Tuning a nanobody against FlgC

A phenylalanine sat in the middle of a helical face of FlgC, a rod protein of the bacterial flagellar basal body. Methionine and leucine side chains lay around it, with polar and charged residues alongside, and this was where the starting nanobody docked. All structures here were computed, not measured, and every verdict on binding was a prediction drawn from them.

Target sequence: MKWGRGMLKFFALFNILAITSYAGEGDSLSSAIAISAAGMRAQNERLKIITQNIANSEVTGANPNEDPYRRKQIIFKNVYNDNLKAVTVKVDRITPDKSDFILKYEPNHPAADANGYVKYPNINNVIESVDAKEAQRTFEANLSAMEIARANQSKIIDLMR

Starting nanobody: DVQLVESGGGLVQPGGSLRLSCAASGRTLSDYSSGWFRQAPGKEREFIGAIFLGDGFAYYALSEYGRFTISRDNSKNTLYLQMNSLRPEDTAVYYCAASRGWSVLKAEDYDYWGQGTLVTVSS

Modelled complex:
């Protein structure tokens, strides 16, 4: 498996959300605060989706012909904000993950097919848990960036007195 | 400045639900980031979640997602904690707190505290 590509995509999304949202202008500290707040909101929405996936990871169909719960994934977009004169991140949509369901051999399960296999959600709880921790870390990085920008803004105001 | 009074604690069975209230007075609660902590016997005070000042979205400790909901009613100047699927390990004194800033993750970030309300989860 090409772990480096997967890890780079994951970190690139994090870095893009934090870095591309930070535009250096004359009101750069106010924009940095707003960009960081948008990043925090985005990661909080991601956490809600991840926790829904974890909570539903064992939800099968009632019978062999009914699909189980399907993993949700969140898609972000960048939006230019005229009031900030900056790009901020927003949730674009929540869409089903089209990957194959997980098959488990449970011949006595009500949703077992003729071969004894049950379709389970296409959710790996270990991966979802790692994604949740990354989303939490990204949220806290944006909070820290916002706190730094606010503290610097306060110092600049004090200096102008 | 802002004074906070928690209520709604009590005895509840495992799997049950409870809603805590934090009535604010002296100042408008929506001007603050506000949140909930708990302290079990022999443990340190633990962050549950908070609502940021401004837009009012809530952020939770990762372990509490899905079970707990924080909300604020600005017309009643009151913060709420809805707790579902309660477990014996949720037994603690629950505290409401308010911060003038966006720093909400640590107890040290909060300037104003309530007196706490006891929640006991037991058969």
């Amino acid at each position: 498996m090409k772990w480096g590509r997967g890890m780079l995509k994951f970190f690139a999304l994090f870095n893009i959300l934090a870095i591309t949202s930070y535009a250096g202008e004359g009101d750069s500290l106010s924009s940095a605060i707003a960009i960081s707040a948008a990043g925090m909101r985005a990661q909080n929405e991601r956490l809600k989706i991840i926790t829904q996936n974890i909570a539903n990871s064992e939800v099968t169909g009632a019978n062999p012909n009914e699909d189980p719960y399907r993993r949700k994934q969140i898609i972000f977009k960048n939006v230019y904000n005229d009031n900030l004169k900056a790009v901020t991140v927003k949730v674009d949509r929540i869409t089903p993950d089209k990957s194959d369901f997980i098959l488990k051999y449970e011949p006595n399960h009500p949703a077992a097919d003729a071969n004894g296999y049950v379709k389970y959600p296409n959710i790996n709880n270990v991966i979802e848990s790692v994604d949740a921790k990354e989303a939490q870390r990204t949220f806290e990085a944006n909070l820290s960036a916002m706190e730094i920008a606010r503290a610097n803004q306060s110092k600049i105001i004090d200096l102008m007195r | 400045d802002v004074q906070l009074v928690e209520s709604g604690g009590g005895l509840v069975q495992p799997g049950g639900s409870l809603r805590l209230s934090c009535a604010a007075s002296g100042r408008t609660l929506s001007d603050y980031s506000s949140g909930w902590f708990r302290q079990a016997p022999g443990k340190e005070r633990e962050f549950i979640g908070a609502i940021f000042l401004g837009d009012g979205f809530a952020y939770y400790a990762l372990s509490e997602y899905g079970r707990f909901t924080i909300s604020r009613d600005n017309s009643k100047n009151t913060l709420y904690l809805q707790m579902n699927s309660l477990r014996p390990e949720d037994t603690a004194v629950y505290y409401c707190a308010a911060s003038r800033g966006w720093s909400v993750l640590k107890a040290e970030d909060y300037d104003y505290w309530g007196q706490g309300t006891l929640v006991t989860v037991s058969s």

That phenylalanine, the target's Phe139, met Phe52, Phe57 and Tyr59 from the binder's CDR2 loop. Trp102, Ser103 and Leu105 of CDR3 bound further along the helix, while Leu62 and Tyr65 added framework contacts. Numbering was sequential along each chain, with no antibody scheme. Each step made substitutions in the baseline, the best binder so far.

Step 1. The substitutions p.Phe57Leu and p.Ser103Thr were evaluated, and this binder was predicted to bind far more weakly than the baseline. Phe57 had rested against the target's Met40, Arg41, Asn44 and Phe139, and Ser103 had hydrogen-bonded to its Glu147. The variant had no reliable docking position, perhaps because leucine lacked the ring's broad face or threonine crowded its neighbours. Neither was kept.

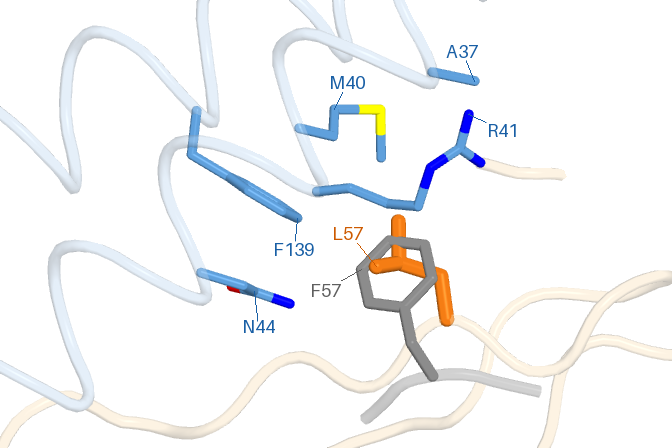
The p.Phe57Leu site, with the old side chain gray, the new one orange and target residues, including Met40 and Phe139, blue. These views use one predicted model apiece and draw its polar contacts as dashes; some don't hold up in repeat predictions, and the text doesn't count them.

Step 2. Predicted binding, given p.Phe57Asp and p.Leu105Phe, dropped steeply, and the baseline stood. No trustworthy complex emerged. Aspartate would have brought a charge against the target's nonpolar Met40 and Phe139, while phenylalanine may have fitted poorly where Leu105 had met the target's Glu140 and Leu143.

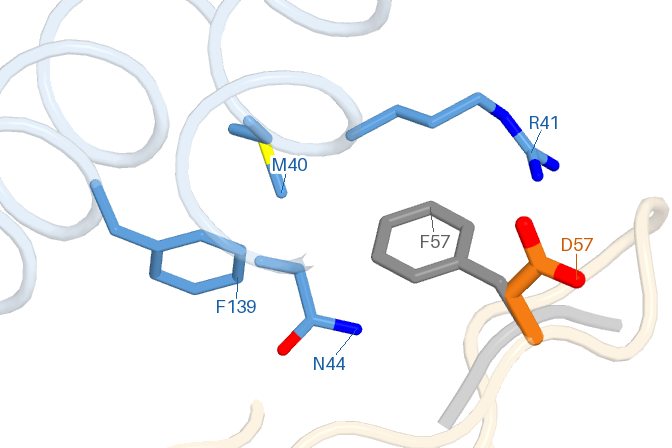
The p.Phe57Asp variant overlaid on the earlier pose, beside target Met40, Arg41 and Phe139.

Step 3. There was reason to expect that p.Phe52Ser with p.Asp55Tyr made binding much weaker. Phe52 had leaned on the target's Met40 and Phe139, whereas Asp55 had only grazed its Arg41. Trading a ring for small, polar serine seemed the likelier cost, but the discarded variant could not be placed with confidence.

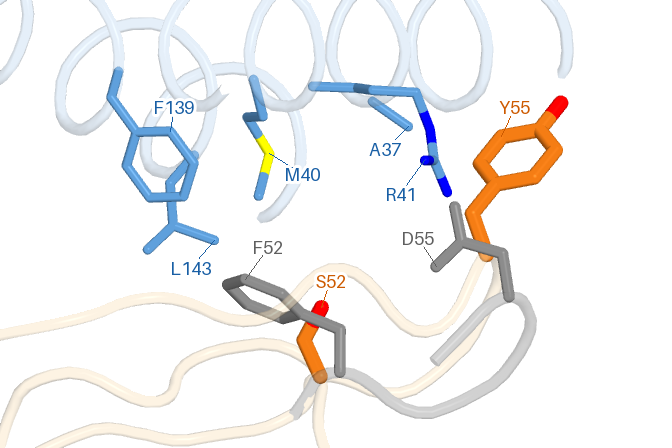
Substitutions p.Asp55Tyr and p.Phe52Ser overlaid on the earlier pose, near target Met40, Arg41 and Phe139.

Step 4. The trio p.Phe52Met, p.Ala58Gly and p.Tyr59Phe was evaluated, and modelled binding was weaker than the baseline's. Both original rings had touched the target's Phe139, and the Ala58 backbone had hydrogen-bonded to its Asn44. Glycine could still offer that bond, but it and methionine may have made the loop too flexible. Docking was uncertain, and the starting design stayed.

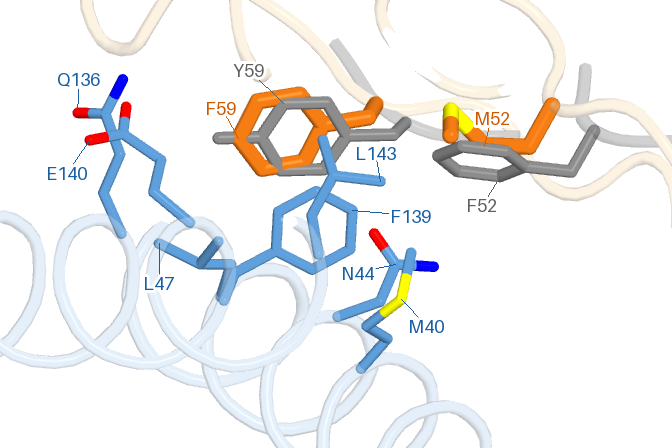
Substitutions p.Tyr59Phe and p.Phe52Met, with target Met40, Gln136 and Phe139.

Step 5. Computed binding, given p.Ser99Ile and p.Asp109Ser, rose, and this variant became the baseline. Neither CDR3 position had a lasting contact with FlgC before or after, but the binder's Phe52 now also reached the target's Leu143. The loop may have settled differently, though the contacts offered no direct explanation.

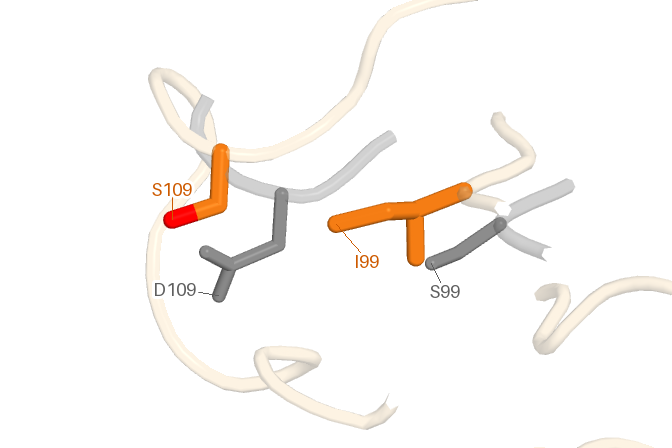
Substitutions p.Asp109Ser and p.Ser99Ile, with no target residue near enough to draw.

Step 6. There was reason to expect that p.Phe57Thr with p.Leu105Asn made binding far weaker, so both were set aside. Each put a polar side chain where a hydrophobic one had covered the target, at Met40 and Phe139 for position 57 and Leu143 for position 105. Losing that cover plausibly explained why no convincing complex formed.

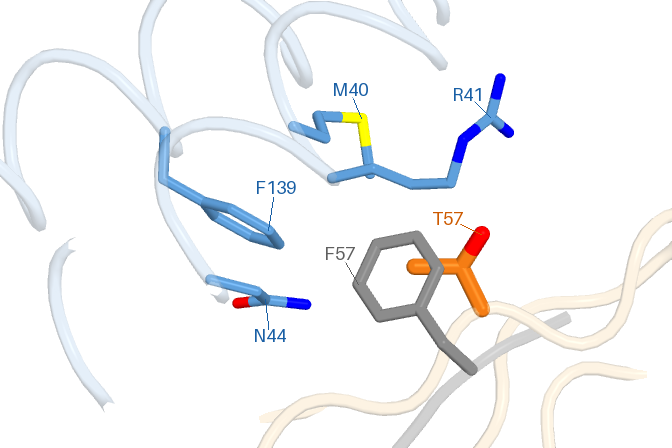
The p.Phe57Thr site, with target Met40, Arg41, Asn44 and Phe139.

Step 7. Next came p.Tyr59Met and p.Trp102Arg, and this binder was predicted to bind much more weakly than the baseline. Tyr59 had lain against the target's Phe139, and Trp102 across its Met146 and Arg150. The new arginine would have faced a like charge in Arg150, although the variant's placement was too doubtful to confirm repulsion. The baseline held.

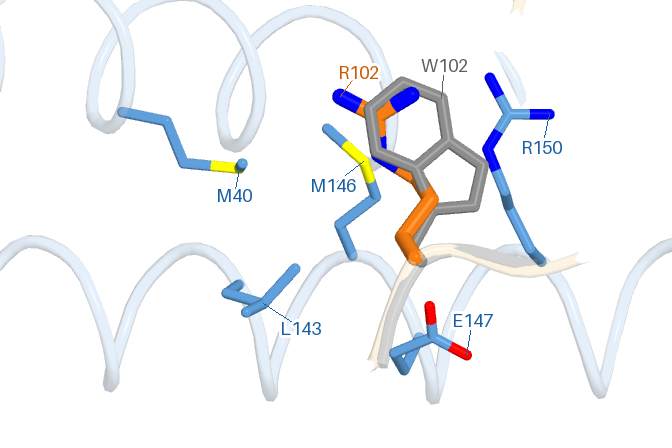
The p.Trp102Arg variant overlaid on the earlier pose, near target Met146, Glu147 and Arg150.

Step 8. Modelled binding, given p.Tyr59Leu, p.Ser103His and p.Leu105Tyr, fell sharply, and none was retained. The binder lost a ring beside the target's Phe139 and gained bulk where Ser103 had made a backbone hydrogen bond to target Glu147 and Leu105 had touched target Glu140 and Leu143. Crowding was possible, but there was no dependable structure to show it.

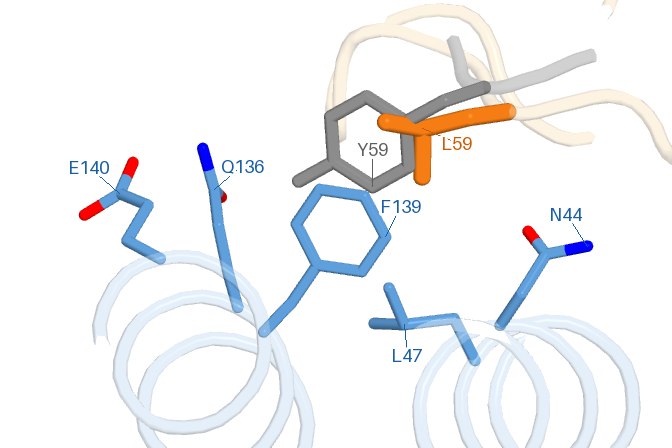
The p.Tyr59Leu site, with target Leu47, Gln136 and Phe139.

Step 9. There was reason to expect that p.Ser33Asn in CDR1, with p.Leu53Arg in CDR2, made binding stronger, and both joined the baseline. Neither position consistently touched FlgC in either form. Elsewhere, the binder's Asp55 gained a salt bridge to the target's Arg41, and Tyr59 a hydrogen bond to the target's Gln136, suggesting an indirect adjustment of CDR2.

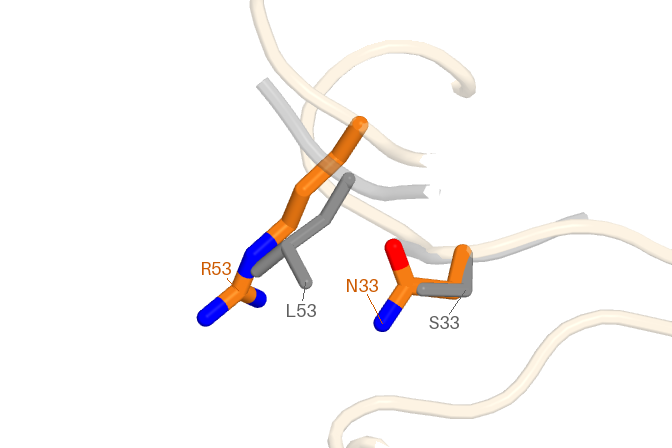
Substitutions p.Ser33Asn and p.Leu53Arg, with no target residue within drawing range.

Step 10. The set p.Phe52Arg, p.Tyr59Met and p.Trp102Gln was evaluated, and computed binding was far weaker than that of the baseline, which remained. The replaced aromatics had together covered the target's Met40, Phe139, Leu143 and Met146, and Tyr59 had hydrogen-bonded to its Gln136 and Glu140. Arginine and glutamine probably suited that oily strip poorly, and no credible docking was found.

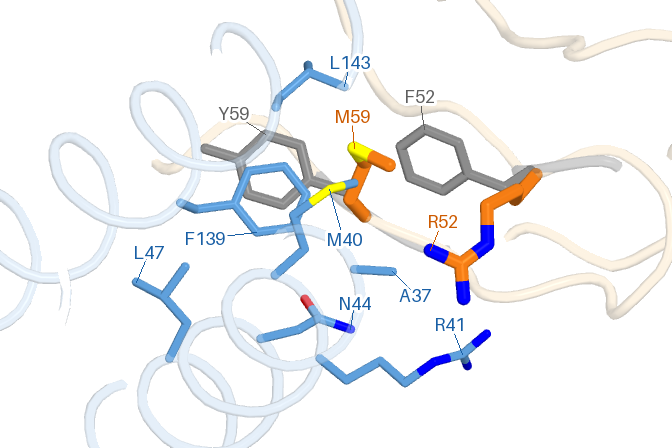
Substitutions p.Tyr59Met and p.Phe52Arg overlaid on the earlier pose, near target Met40, Phe139 and Leu143.

Step 11. Predicted binding, given p.Asp55Glu, p.Phe57Trp and p.Tyr59Phe, rose, making a new baseline. Trp57 kept the target contacts at Met40, Arg41, Asn44 and Phe139. Glu55 gave up the salt bridge, and Phe59 lost tyrosine's hydrogen bonds but stayed on target Phe139, which the binder's Phe52 left. The binder's Leu62 regained target Lys133 and Gln136, and its Val104 reached target Leu143. Broader packing may have outweighed the lost polar bonds, but no single substitution could be credited.

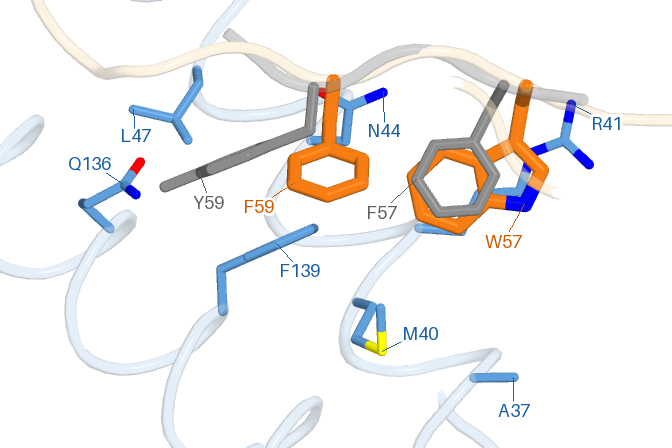
Substitutions p.Phe57Trp and p.Tyr59Phe, with target Met40, Asn44, Gln136 and Phe139.

Step 12. There was reason to expect that p.Trp57Ile with p.Ser103Tyr made binding much weaker, and the baseline was unchanged. Branched isoleucine probably could not match tryptophan's spread over the target's Met40 and Phe139, and tyrosine added a large ring where serine had just brushed target Glu147. The variant's position on FlgC was unresolved.

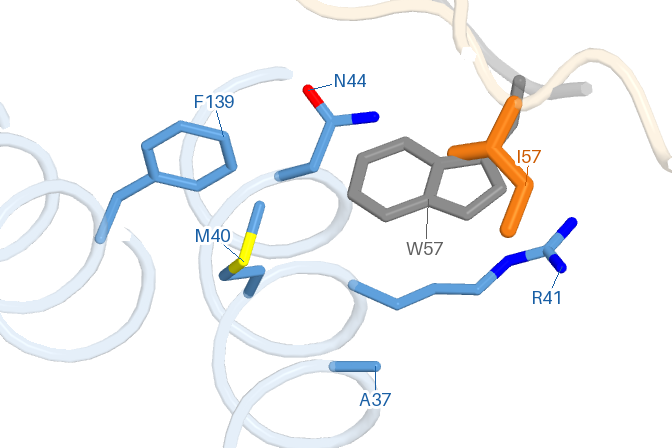
The p.Trp57Ile variant overlaid on the earlier pose, beside target Met40, Arg41 and Phe139.

Step 13. The combination p.Trp57Phe, p.Trp102Asn and p.Ser103Asn was evaluated, and this binder was predicted to bind far more weakly. It docked unreliably and was dropped. Phenylalanine had served at position 57 earlier, so suspicion fell more on CDR3, where asparagine replaced the large ring covering the target's Met146 and Arg150.

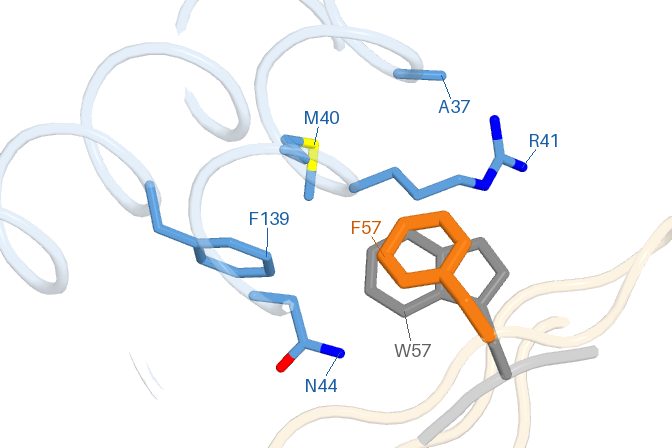
The p.Trp57Phe site, with target Met40, Asn44 and Phe139.

Step 14. Computed binding, given p.Phe59Tyr and p.Ser103Ile, dropped steeply, so neither was adopted. Tyr59 kept target Phe139, added Leu47 and hydrogen-bonded to Gln136, while Ile103 pressed against target Glu147. The binder's Phe52 returned to target Phe139 and its Glu55 paired with target Arg41, but its Leu62 lost target Lys133 and Gln136. These contacts did not readily explain so large a fall.

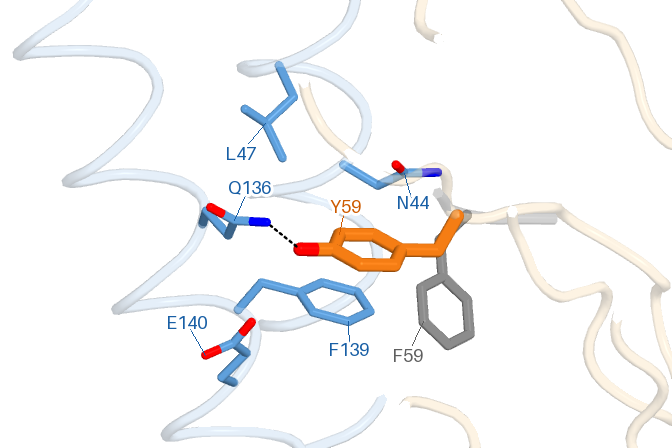
The p.Phe59Tyr site, with target Leu47, Gln136 and Phe139.

Step 15. There was reason to expect that p.Trp57Phe with p.Trp102Asn made binding far weaker, and the baseline stayed. Phe57 lost the target's Asn44, and Asn102 touched target Glu147 instead of Met146 and Arg150. The binder's Phe52 picked up Met146, but its Leu62 again left Lys133 and Gln136, and its Arg53 came close to the target's Arg150. Lost packing and charge repulsion may both have contributed.

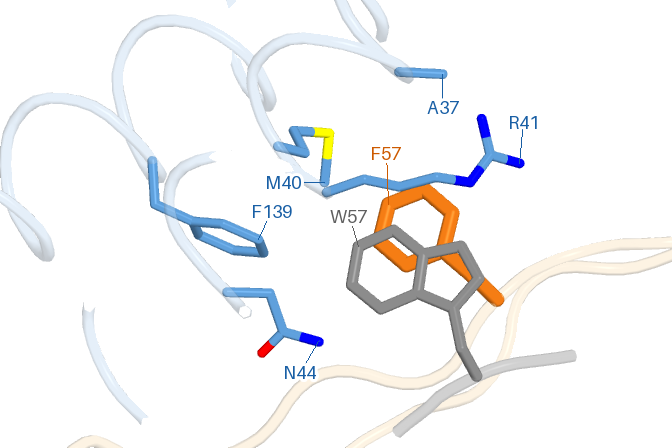
The p.Trp57Phe site, with target Met40, Arg41, Asn44 and Phe139.

The best design came from step 11 and carried p.Ser33Asn, p.Leu53Arg, p.Asp55Glu, p.Phe57Trp, p.Tyr59Phe, p.Ser99Ile and p.Asp109Ser. Its interface was modelled with confidence, and its predicted binding was far stronger than at the start.

Final nanobody: DVQLVESGGGLVQPGGSLRLSCAASGRTLSDYNSGWFRQAPGKEREFIGAIFRGEGWAFYALSEYGRFTISRDNSKNTLYLQMNSLRPEDTAVYYCAAIRGWSVLKAESYDYWGQGTLVTVSS

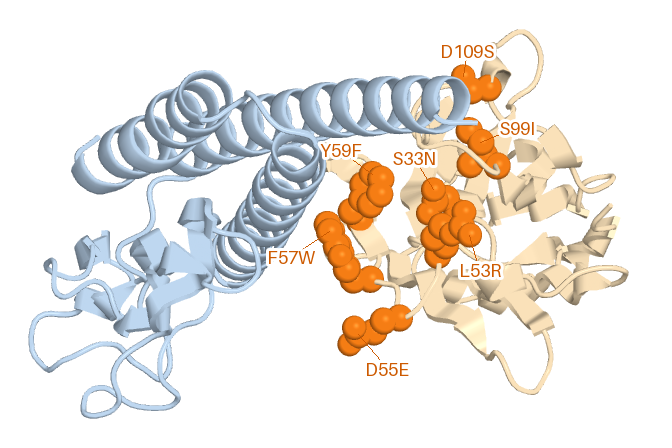
The final complex, with FlgC pale blue, the binder pale orange and side chains that differ from the start as orange spheres.

The predictions favored aromatic cover for the target's Met40 and Phe139, supplied by the binder's Phe52, Trp57 and Phe59. They also favored tryptophan at 102 against target Met146 and Arg150, a small serine at 103, and aliphatic Val104 and Leu105 against target Leu143. The binder's Tyr65 and Ala58 backbone hydrogen-bonded to target Asn44, and its Leu62 held the patch around target Lys133 and Gln136. Loop positions outside the contact surface were also worth varying.

Because substitutions always came in groups, the warnings were inferences. The predictions argued against removing rings at binder positions 52, 57, 59 or 102, enlarging 103, making 105 polar or aromatic, and assuming that an added hydrogen bond or salt bridge would make up for lost packing.